# Designing a minibinder for an adenine-specific DNA methyltransferase

One glutamate stands out at this site on the target, a site-specific DNA-methyltransferase (adenine-specific): it offers a binder both its backbone for hydrogen bonding and its charge for a salt bridge. It lies just past a short strand, near a helix bearing isoleucine, arginine and leucine.

Target sequence: MSASKEPTKQMMESLHAKSNGAKYPKSPLRYPGGKARAVEIILRLIPGNIKELVSPFLGGGSVEIAAASLGVRVKGFDIFEPLVHFWQALKNDPEELVRRVRKYYPLPKEKFYELQKASIDDPMESGAIFYVLNRSSFSGATLSGGMGPGHLRFTESSISYLSQFKAPSLSVDFGDFHEVIPASNAFMYLDPPYLIRDSLYGRKGDTHKGFDHAGLCELLKKREAWILSYNNCPEIMEMYSGHQMIVPEWAYGMANDKKSRELLILSKDISSSQPPTQPNLFS

Starting minibinder, 67 residues: MTLNFTITYPYRDERGRPRHLRLVRRGTTTRVYLGDKEPLPVEDMTERQREAFEKARRIAARVSGED

The predicted pose of the binder on its target:
């Protein structure tokens, strides 16, 4: 037992509740979709007493990191190996990861494109290069995008954050959702690639084209205990007809609200909870 | 805590046909629609519509942090 004058666990939990719980650890990655505001909503929809969360499309992991910071054991999966290498390197040897990342800082434009095309066999180097490309690309479009003005996003501060980042209850492994989803009965948060209805360009490295959206739907309809994030489009709404859907909307500064391109889809068990029967506390 | 959102809640009517309600929250105002745009006052709801409304309202409370 450490010093007896430290706050109790209960008192620390009360203090965190009073701080509004709005601040969660940030992902070290930039990922398309900007989930920061959605994290709170998604966490509010997860049953409050789960011990484990499975995330078959980890990506940047914003929701997953936040859940882990609240004490949930999170098993993240992704099919994109360099992303998995990054997360595993960060967990297992953050000092070596940082050393490898610093080798590329600051990143010249020519080197960005050279790294984007490289074949990397070493998992540690693969993870480091993924991070460098992710921070340097436009909007985090690592392998499929150009080098944006994102020199402002691959910075000494971003690299230092890798040394500070901790998510001890988050584990990350390679996994295909076709195998990950049937293998677990845990509550799931799913953030698959957005459905792209019409594309004249199938670029190398674009993992969104060819994604098995119908297969995912079939797997999810066979089970409960999930929250699904997708783009707000008619095809997705039709595929999941029969499920409750939420379209959150955000206001930036002025009263110029724009409808969200985000759609949250809920498994049917989530909406069937009843409030506890209780007497009127004011009678 | 002024989060705006729309909840679409499916239900089946008394003949088993698929229908939905739309619960729209703007600031502190909540409005309910049958389908996309037909306003549905609470006093006019059928039993199946009221069941769907209550489930949507619970989700709205959780999204808003009011539960």
């Amino acid at each position: 037992m450490s010093a007896s004058k430290e706050p109790t666990k209960q008192m620390m939990e009360s203090l965190h509740a009073k701080s509004n719980g709005a601040k969660y650890p940030k992902s070290p990655l930039r990922y398309p979709g900007g989930k920061a505001r959605a994290v709170e909503i998604i966490l509010r929809l997860i049953p409050g007493n789960i011990k484990e969360l499975v995330s078959p499309f980890l990506g940047g992991g914003s929701v997953e990191i936040a859940a882990a910071s609240l004490g949930v054991r999170v098993k993240g999966f992704d099919i994109f190996e360099p992303l998995v290498h990054f997360w595993q390197a960060l967990k297992n040897d953050p000092e070596e990861l940082v050393r490898r990342v610093r080798k590329y800082y600051p990143l010249p434009k020519e080197k960005f494109y050279e790294l984007q095309k490289a074949s990397i066999d070493d998992p540690m180097e693969s993870g480091a290069i993924f991070y460098v490309l992710n921070r340097s690309s436009f909007s985090g479009a690592t392998l499929s995008g150009g080098m944006g003005p994102g020199h402002l996003r691959f910075t000494e501060s971003s690299i230092s954050y890798l040394s500070q980042f901790k998510a001890p209850s988050l584990s990350v492994d390679f996994g295909d959702f076709h195998e990950v989803i049937p293998a677990s009965n845990a509550f799931m948060y799913l953030d698959p690639p957005y459905l792209i209805r019409d594309s004249l360009y199938g670029r190398k490295g674009d993992t969104h084209k060819g994604f098995d959206h119908a297969g995912l739907c079939e797997l999810l309809k066979k089970r409960e205990a999930w929250i699904l994030s997708y783009n707000n489009c008619p095809e997705i709404m039709e595929m999941y007809s029969g499920h409750q859907m939420i379209v959150p909307e955000w206001a930036y500064g002025m009263a110029n609200d724009k409808k969200s391109r985000e759609l949250l889809i809920l498994s049917k068990d989530i909406s069937s909870s009843q409030p506890p029967t209780q007497p009127n506390l004011f009678s | 805590m002024t989060l705006n959102f729309t909840i679409t809640y499916p239900y089946r009517d008394e003949r088993g046909r698929p229908r939905h309600l739309r619960l729209v929250r703007r600031g502190t105002t909540t409005r309910v629609y049958l389908g996309d745009k037909e306003p549905l006052p609470v006093e006019d709801m059928t039993e199946r519509q009221r069941e769907a409304f209550e489930k949507a309202r619970r989700i709205a409370a959780r999204v808003s942090g009011e539960d």

Every structure here is predicted, and every effect on binding is computed from those models rather than measured.

At the start, the binder's first strand and the loop before it pair with the backbone of target M245, V247 and that glutamate, E249. The binder's helix rests against target I41, R44 and L45. All mutations are in the binder, and each variant is made from, and compared with, the best design so far.

1. Helix residue A56 only grazes target Q244, so what does the longer side chain of A56K do? The modelled interface deteriorates, and alanine stays. The lysine reaches target Q244 and S271, and new hydrogen bonds form elsewhere, but binder Y9, P10 and V63 lose contact with target Q244, H243 and L45, respectively. The added bulk probably unsettles its neighbors.

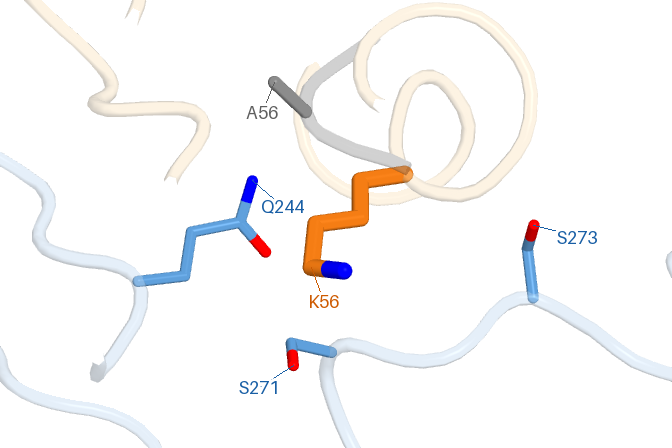
A56K beside target Q244, S271 and S273, with the old side chain gray, the new one orange and target residues blue. These views use one predicted model apiece and draw its polar contacts as dashes; a bond that most other predictions lack is treated as absent in the text.

2. Near the end of the helix, S64 brushes target R44; how does S64N fare? Predicted binding is reduced, and the mutation is dropped. The asparagine makes a hydrogen bond to target R44 involving the backbone, while binder L3 parts from target W250. That polar gain may not repay the lost nonpolar contact.

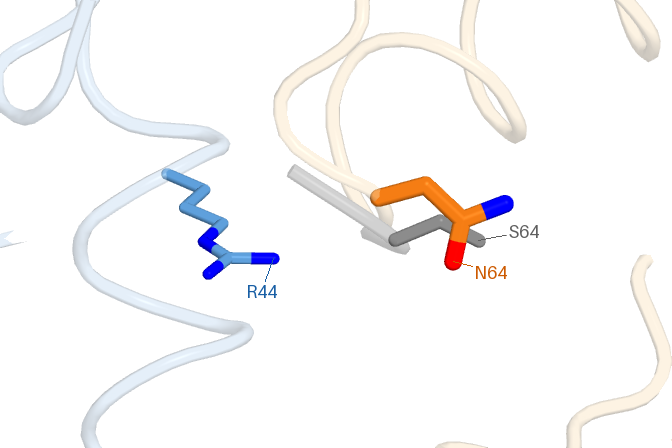
S64N shown with target R44.

3. What follows from T6N, in the first strand, where threonine pairs with the backbone of target V247? Predicted binding is essentially unchanged, so threonine remains. Asparagine preserves the pairing, leans on target V247 and hydrogen-bonds to target E249. Such a bond may merely replace one with water.

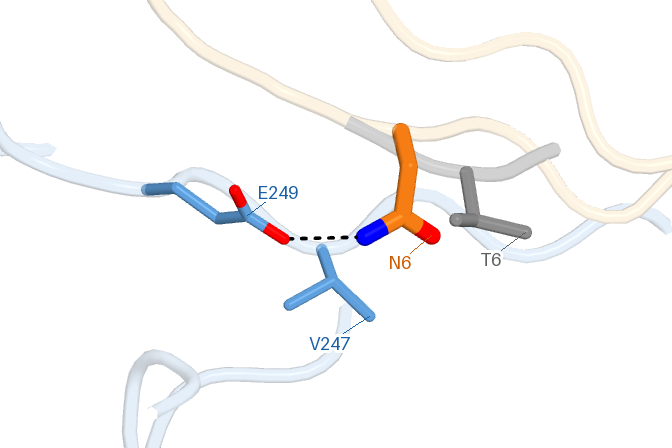
T6N alongside target V247 and E249.

4. In the loop after the helix, G65 lightly meets target R44. Does stiffening it with G65P matter? The variant comes out about level and is not kept. Proline settles against target R44 as binder V63 loses contact with target L45, which suggests an even trade.

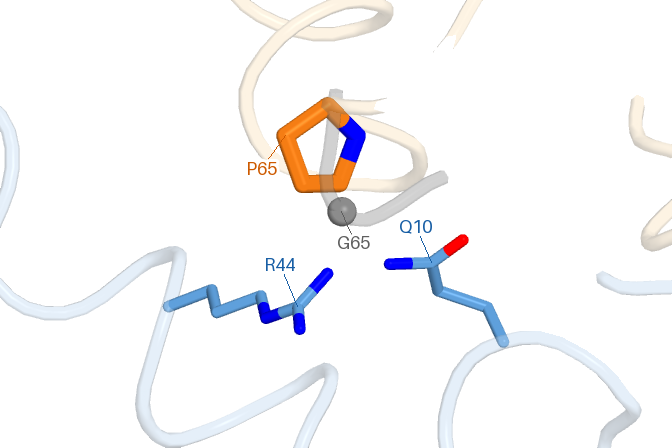
G65P with target Q10 and R44.

5. From the second strand, R26 forms a salt bridge with target E249. What happens when R26L removes the charge? The modelled interface is neither better nor worse to any clear degree, and arginine is retained. Leucine finds no lasting contact with the target, so the bridge seems to contribute little, as is common for charge pairs exposed to water.

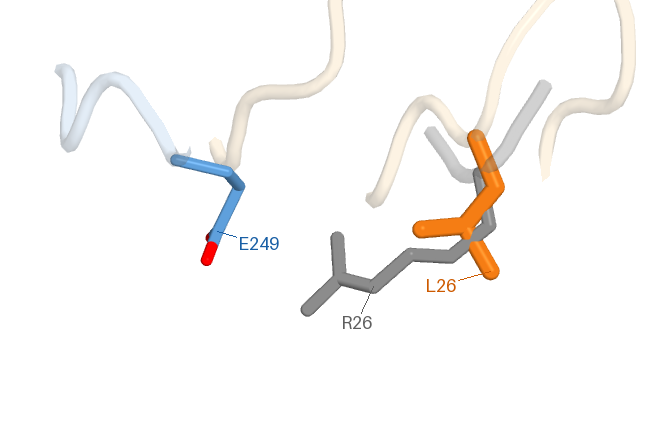
R26L and target E249.

6. Back at T6, the backbone partner of target V247, what does the aromatic ring of T6F bring? Predicted binding stays much the same, and the mutation is set aside. The pairing persists, and the ring lies against target V247 and E249. With threonine, asparagine and phenylalanine faring alike, this position apparently works mainly through its backbone.

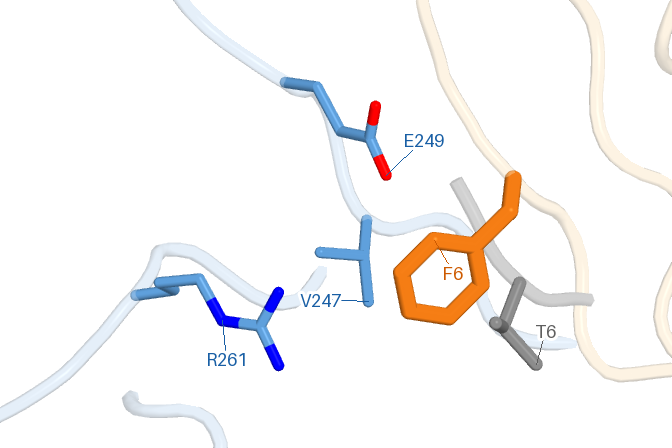
T6F among target V247, E249 and R261.

7. Its strand neighbor I7 has only glancing contact with target Q244, M245 and I246. How does I7R turn out? It is computed to be strongly unfavorable and is discarded. The prediction cannot place the binder reliably, so no new contacts can be described. One possibility is that a long, charged side chain cannot fit where isoleucine sits.

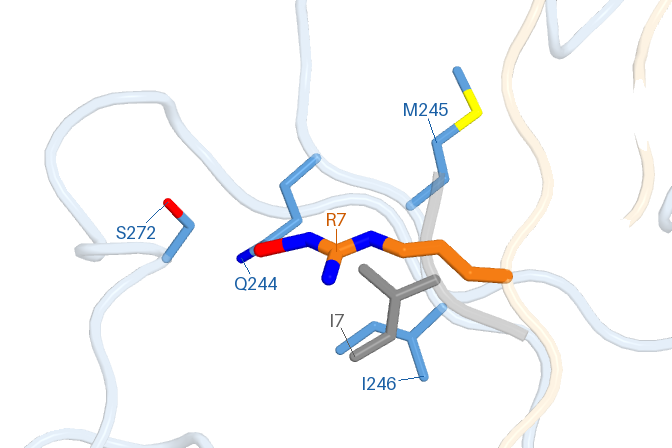
I7R with target Q244, M245, I246 and S272.

8. And I7S, which replaces the same lightly touching isoleucine with something small and polar? Predicted binding is reduced, though less severely, and isoleucine stays. Serine hydrogen-bonds to target Q244, and binder F5 and R62 gain contacts, but binder L3 leaves target W250 and binder I59 leaves target L266. Together, the variants at position 7 suggest that nonpolar bulk here supports the surrounding interface.

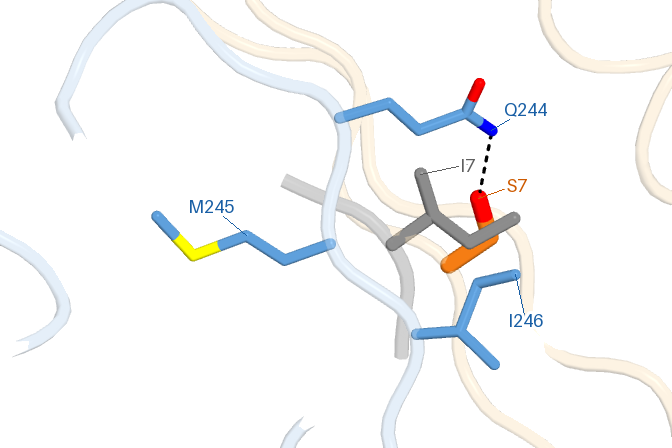
I7S next to target Q244, M245 and I246.

9. Loop residue N4 lies against target E249, pairs with its backbone and hydrogen-bonds to target D257. What comes of N4F? The computed effect is roughly neutral, so asparagine remains. Phenylalanine keeps the contacts with target E249 and exchanges the bond to target D257 for contact with target A251. The backbone pairing, which either residue can supply, is probably what counts.

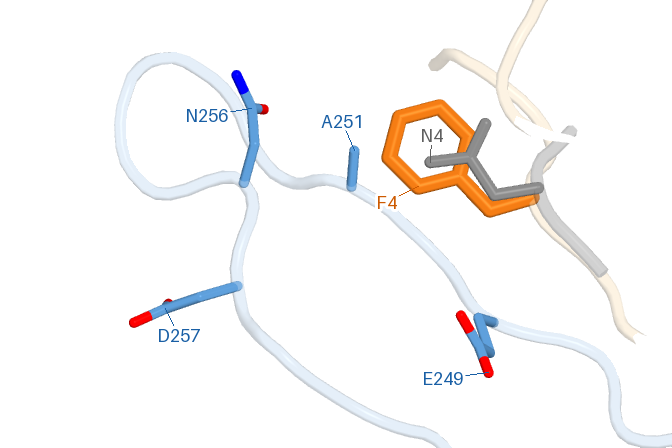
N4F amid target E249, A251, N256 and D257.

10. Early in the first strand, F5 skims target V247, P248 and E249. What is the effect of F5N? The modelled interface deteriorates sharply, and phenylalanine is kept. Asparagine holds no consistent target contact, the binder shifts, binder L3 loses target W250, and binder N4 no longer pairs with target E249. The ring likely holds this end of the strand in position, perhaps through packing within the binder.

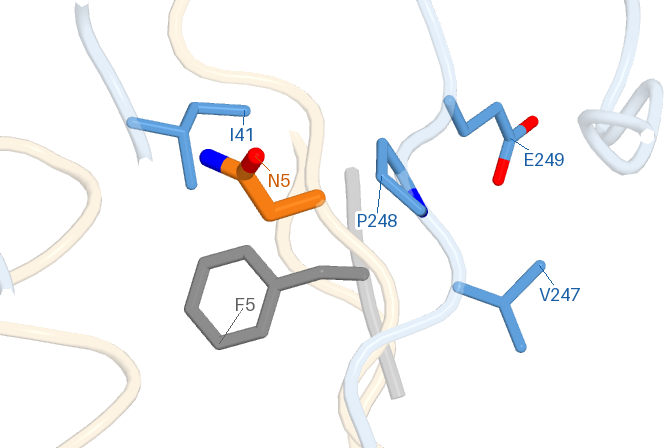
F5N with target I41, V247, P248 and E249.

11. At the strand's other end, P10 rests on target G242, H243 and Q244. Where does P10Y lead? Predicted binding is improved, and this variant becomes the best design so far. Tyrosine lies against target G242, H243 and M245, and a backbone hydrogen bond links it to target Q244, although binder I59 loses target L45. Unlike proline, tyrosine offers a free backbone NH and a broad ring, and either could help it fit along the target's strand.

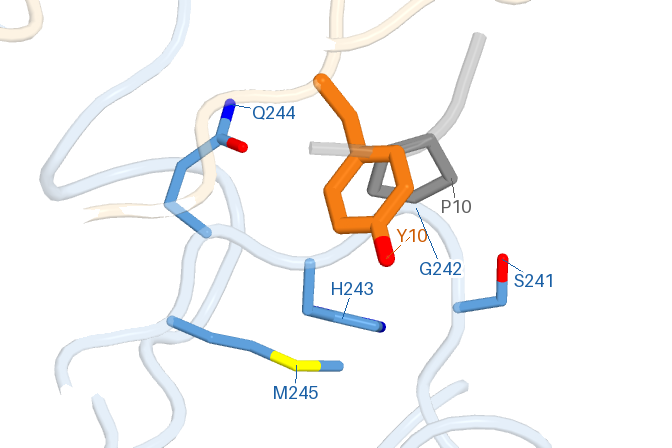
P10Y beside target S241, G242, H243, Q244 and M245.

12. With Y10 carried forward, what about L3V, which shortens a loop leucine lying against target I41 and W250? There is little computed difference, and leucine stays. Valine just reaches target I41, so close packing from this position appears dispensable.

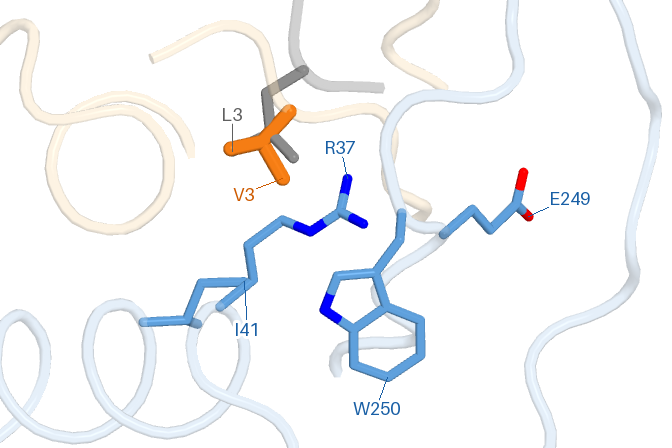
L3V with target R37, I41, E249 and W250.

13. The binder's terminal residue, D67, has no regular partner on the target. Does the longer reach of D67E change anything? Predicted binding holds about steady, and the mutation is not adopted. Glutamate finds no partner either, although binder T6 gains a hydrogen bond to target E249. Both acids probably face the solvent.

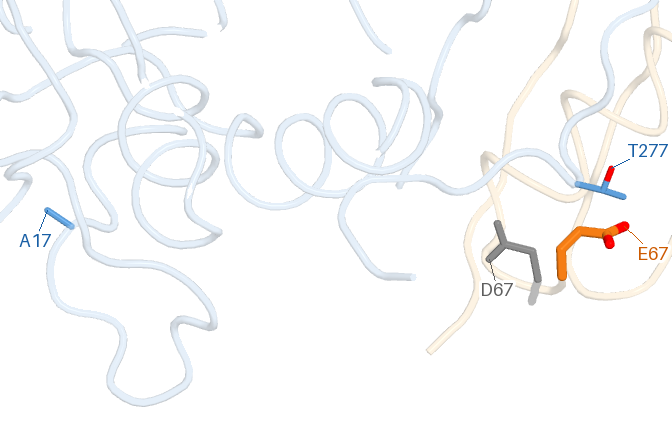
D67E shown with target A17 and T277.

14. Strand residue Y9 leans on target Q244; how does Y9K compare? It is computed to be highly unfavorable, so tyrosine remains. Lysine still contacts target Q244, as binder I7 now does, but binder Y10 loses its backbone hydrogen bond with that residue. The ring may steady this stretch of strand in a way that a flexible, charged chain cannot.

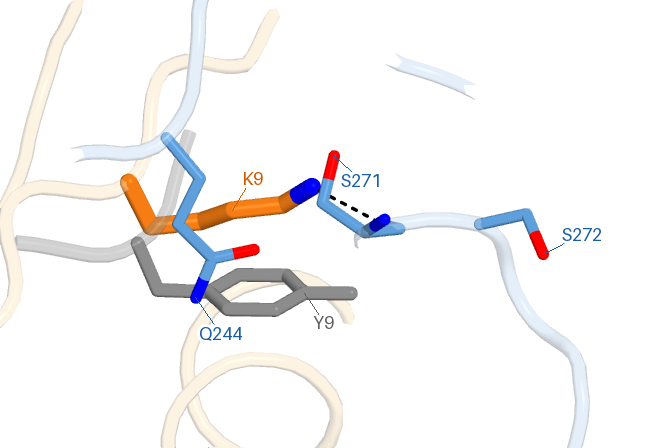
Y9K near target Q244, S271 and S272.

15. In the helix, K55 sits against target S273. What results from the opposite exchange, K55Y? Predicted binding is greatly reduced, and lysine is retained. Tyrosine makes only faint contact with target S272 and S273. That modest change in contacts does not explain so large an effect.

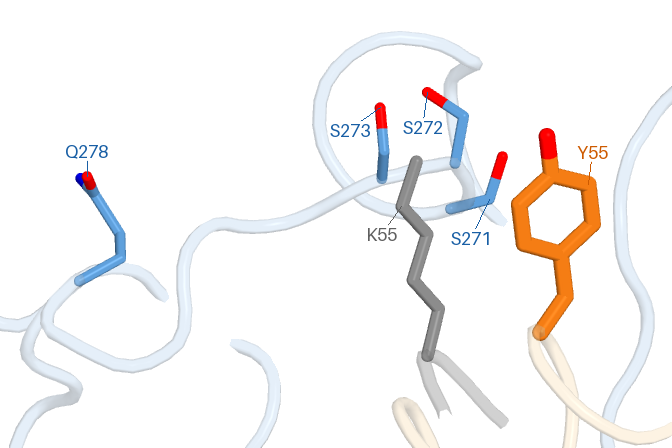
K55Y with target S271, S272, S273 and Q278.

16. In the first strand, T8 pairs with the backbone of target M245. What does T8I do? The modelled interface improves, and the mutation joins P10Y in the best design so far. Isoleucine keeps the pairing and also nestles against target M245, while binder R62 gains contact with target R44 and N280. Both threonine and isoleucine have the branched shape that suits a strand, but a wholly nonpolar side chain is probably the better partner for methionine.

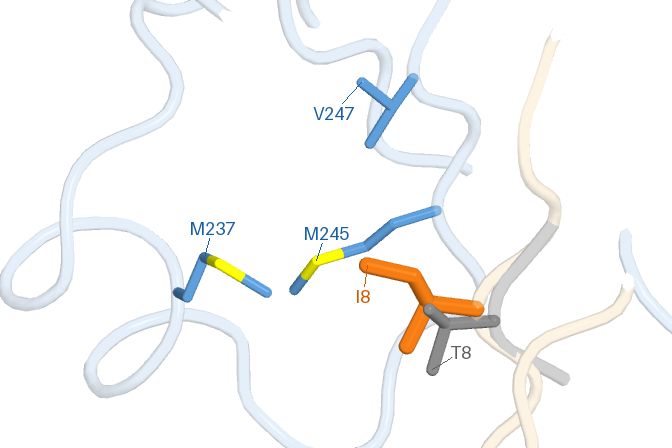
T8I alongside target M237, M245 and V247.

17. In this design, L3 contacts target I41. Does enlarging it with L3F make a difference? Predicted binding is practically unchanged, and leucine stays. Phenylalanine meets target I41 too. Since valine is also tolerated, the size of a nonpolar side chain here seems to matter little.

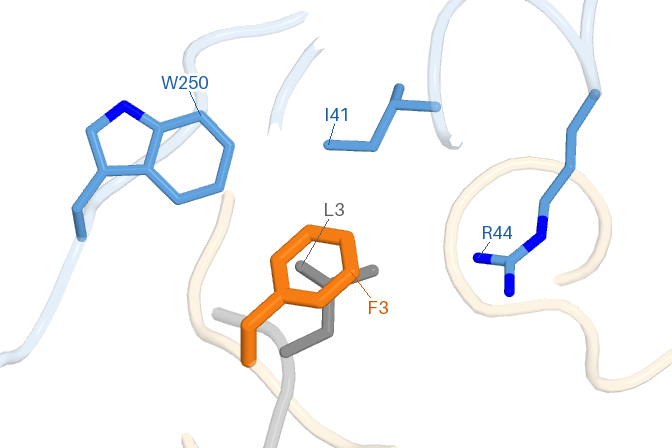
L3F with target I41, R44 and W250.

The best design overall carries T8I and P10Y. Its predicted binding is much improved over the start, and its interface is modelled with confidence.

Final sequence: MTLNFTIIYYYRDERGRPRHLRLVRRGTTTRVYLGDKEPLPVEDMTERQREAFEKARRIAARVSGED

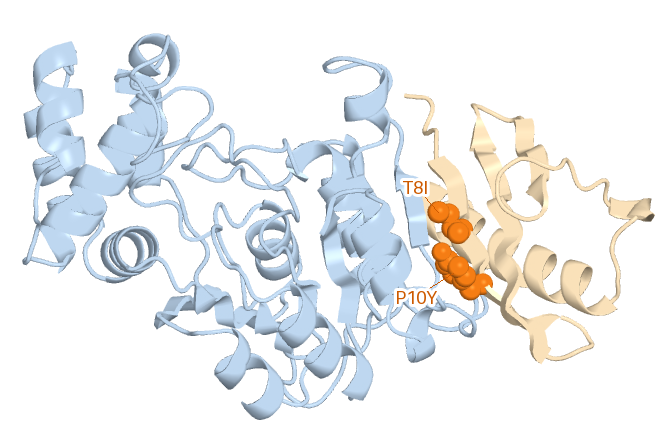
The whole final complex, with the target pale blue, the binder pale orange and the side chains changed by T8I and P10Y as orange spheres.

So what does this target want from a binder? The predictions favor a strand that pairs with the target's own, with binder positions 4, 6 and 8 bonded to the backbone of target E249, V247 and M245, respectively. The gains gather around target M245, where a branched, nonpolar isoleucine at binder position 8 and an aromatic tyrosine at 10 add side-chain contact. The models also favor keeping the binder's aromatic F5 and Y9 and nonpolar I7, even though F5 and I7 scarcely meet the target at the start.

The binder's helix supplies the rest, with nonpolar I59 and V63 against target I246, V63 also against target I41, and R62 along target R44 and L45, though no variant tests these binder positions directly. Binder positions 3, 4, 6, 26, 65 and 67 tolerate the replacements tried, and side-chain bonds to the conspicuous target E249 appear to add little.

The predictions argue against polar or charged replacements at binder positions 5, 7 and 9, and against tyrosine at 55, lysine at 56 and asparagine at 64. They favor a well-supported strand with its backbone pairing intact and nonpolar surface laid against target M245.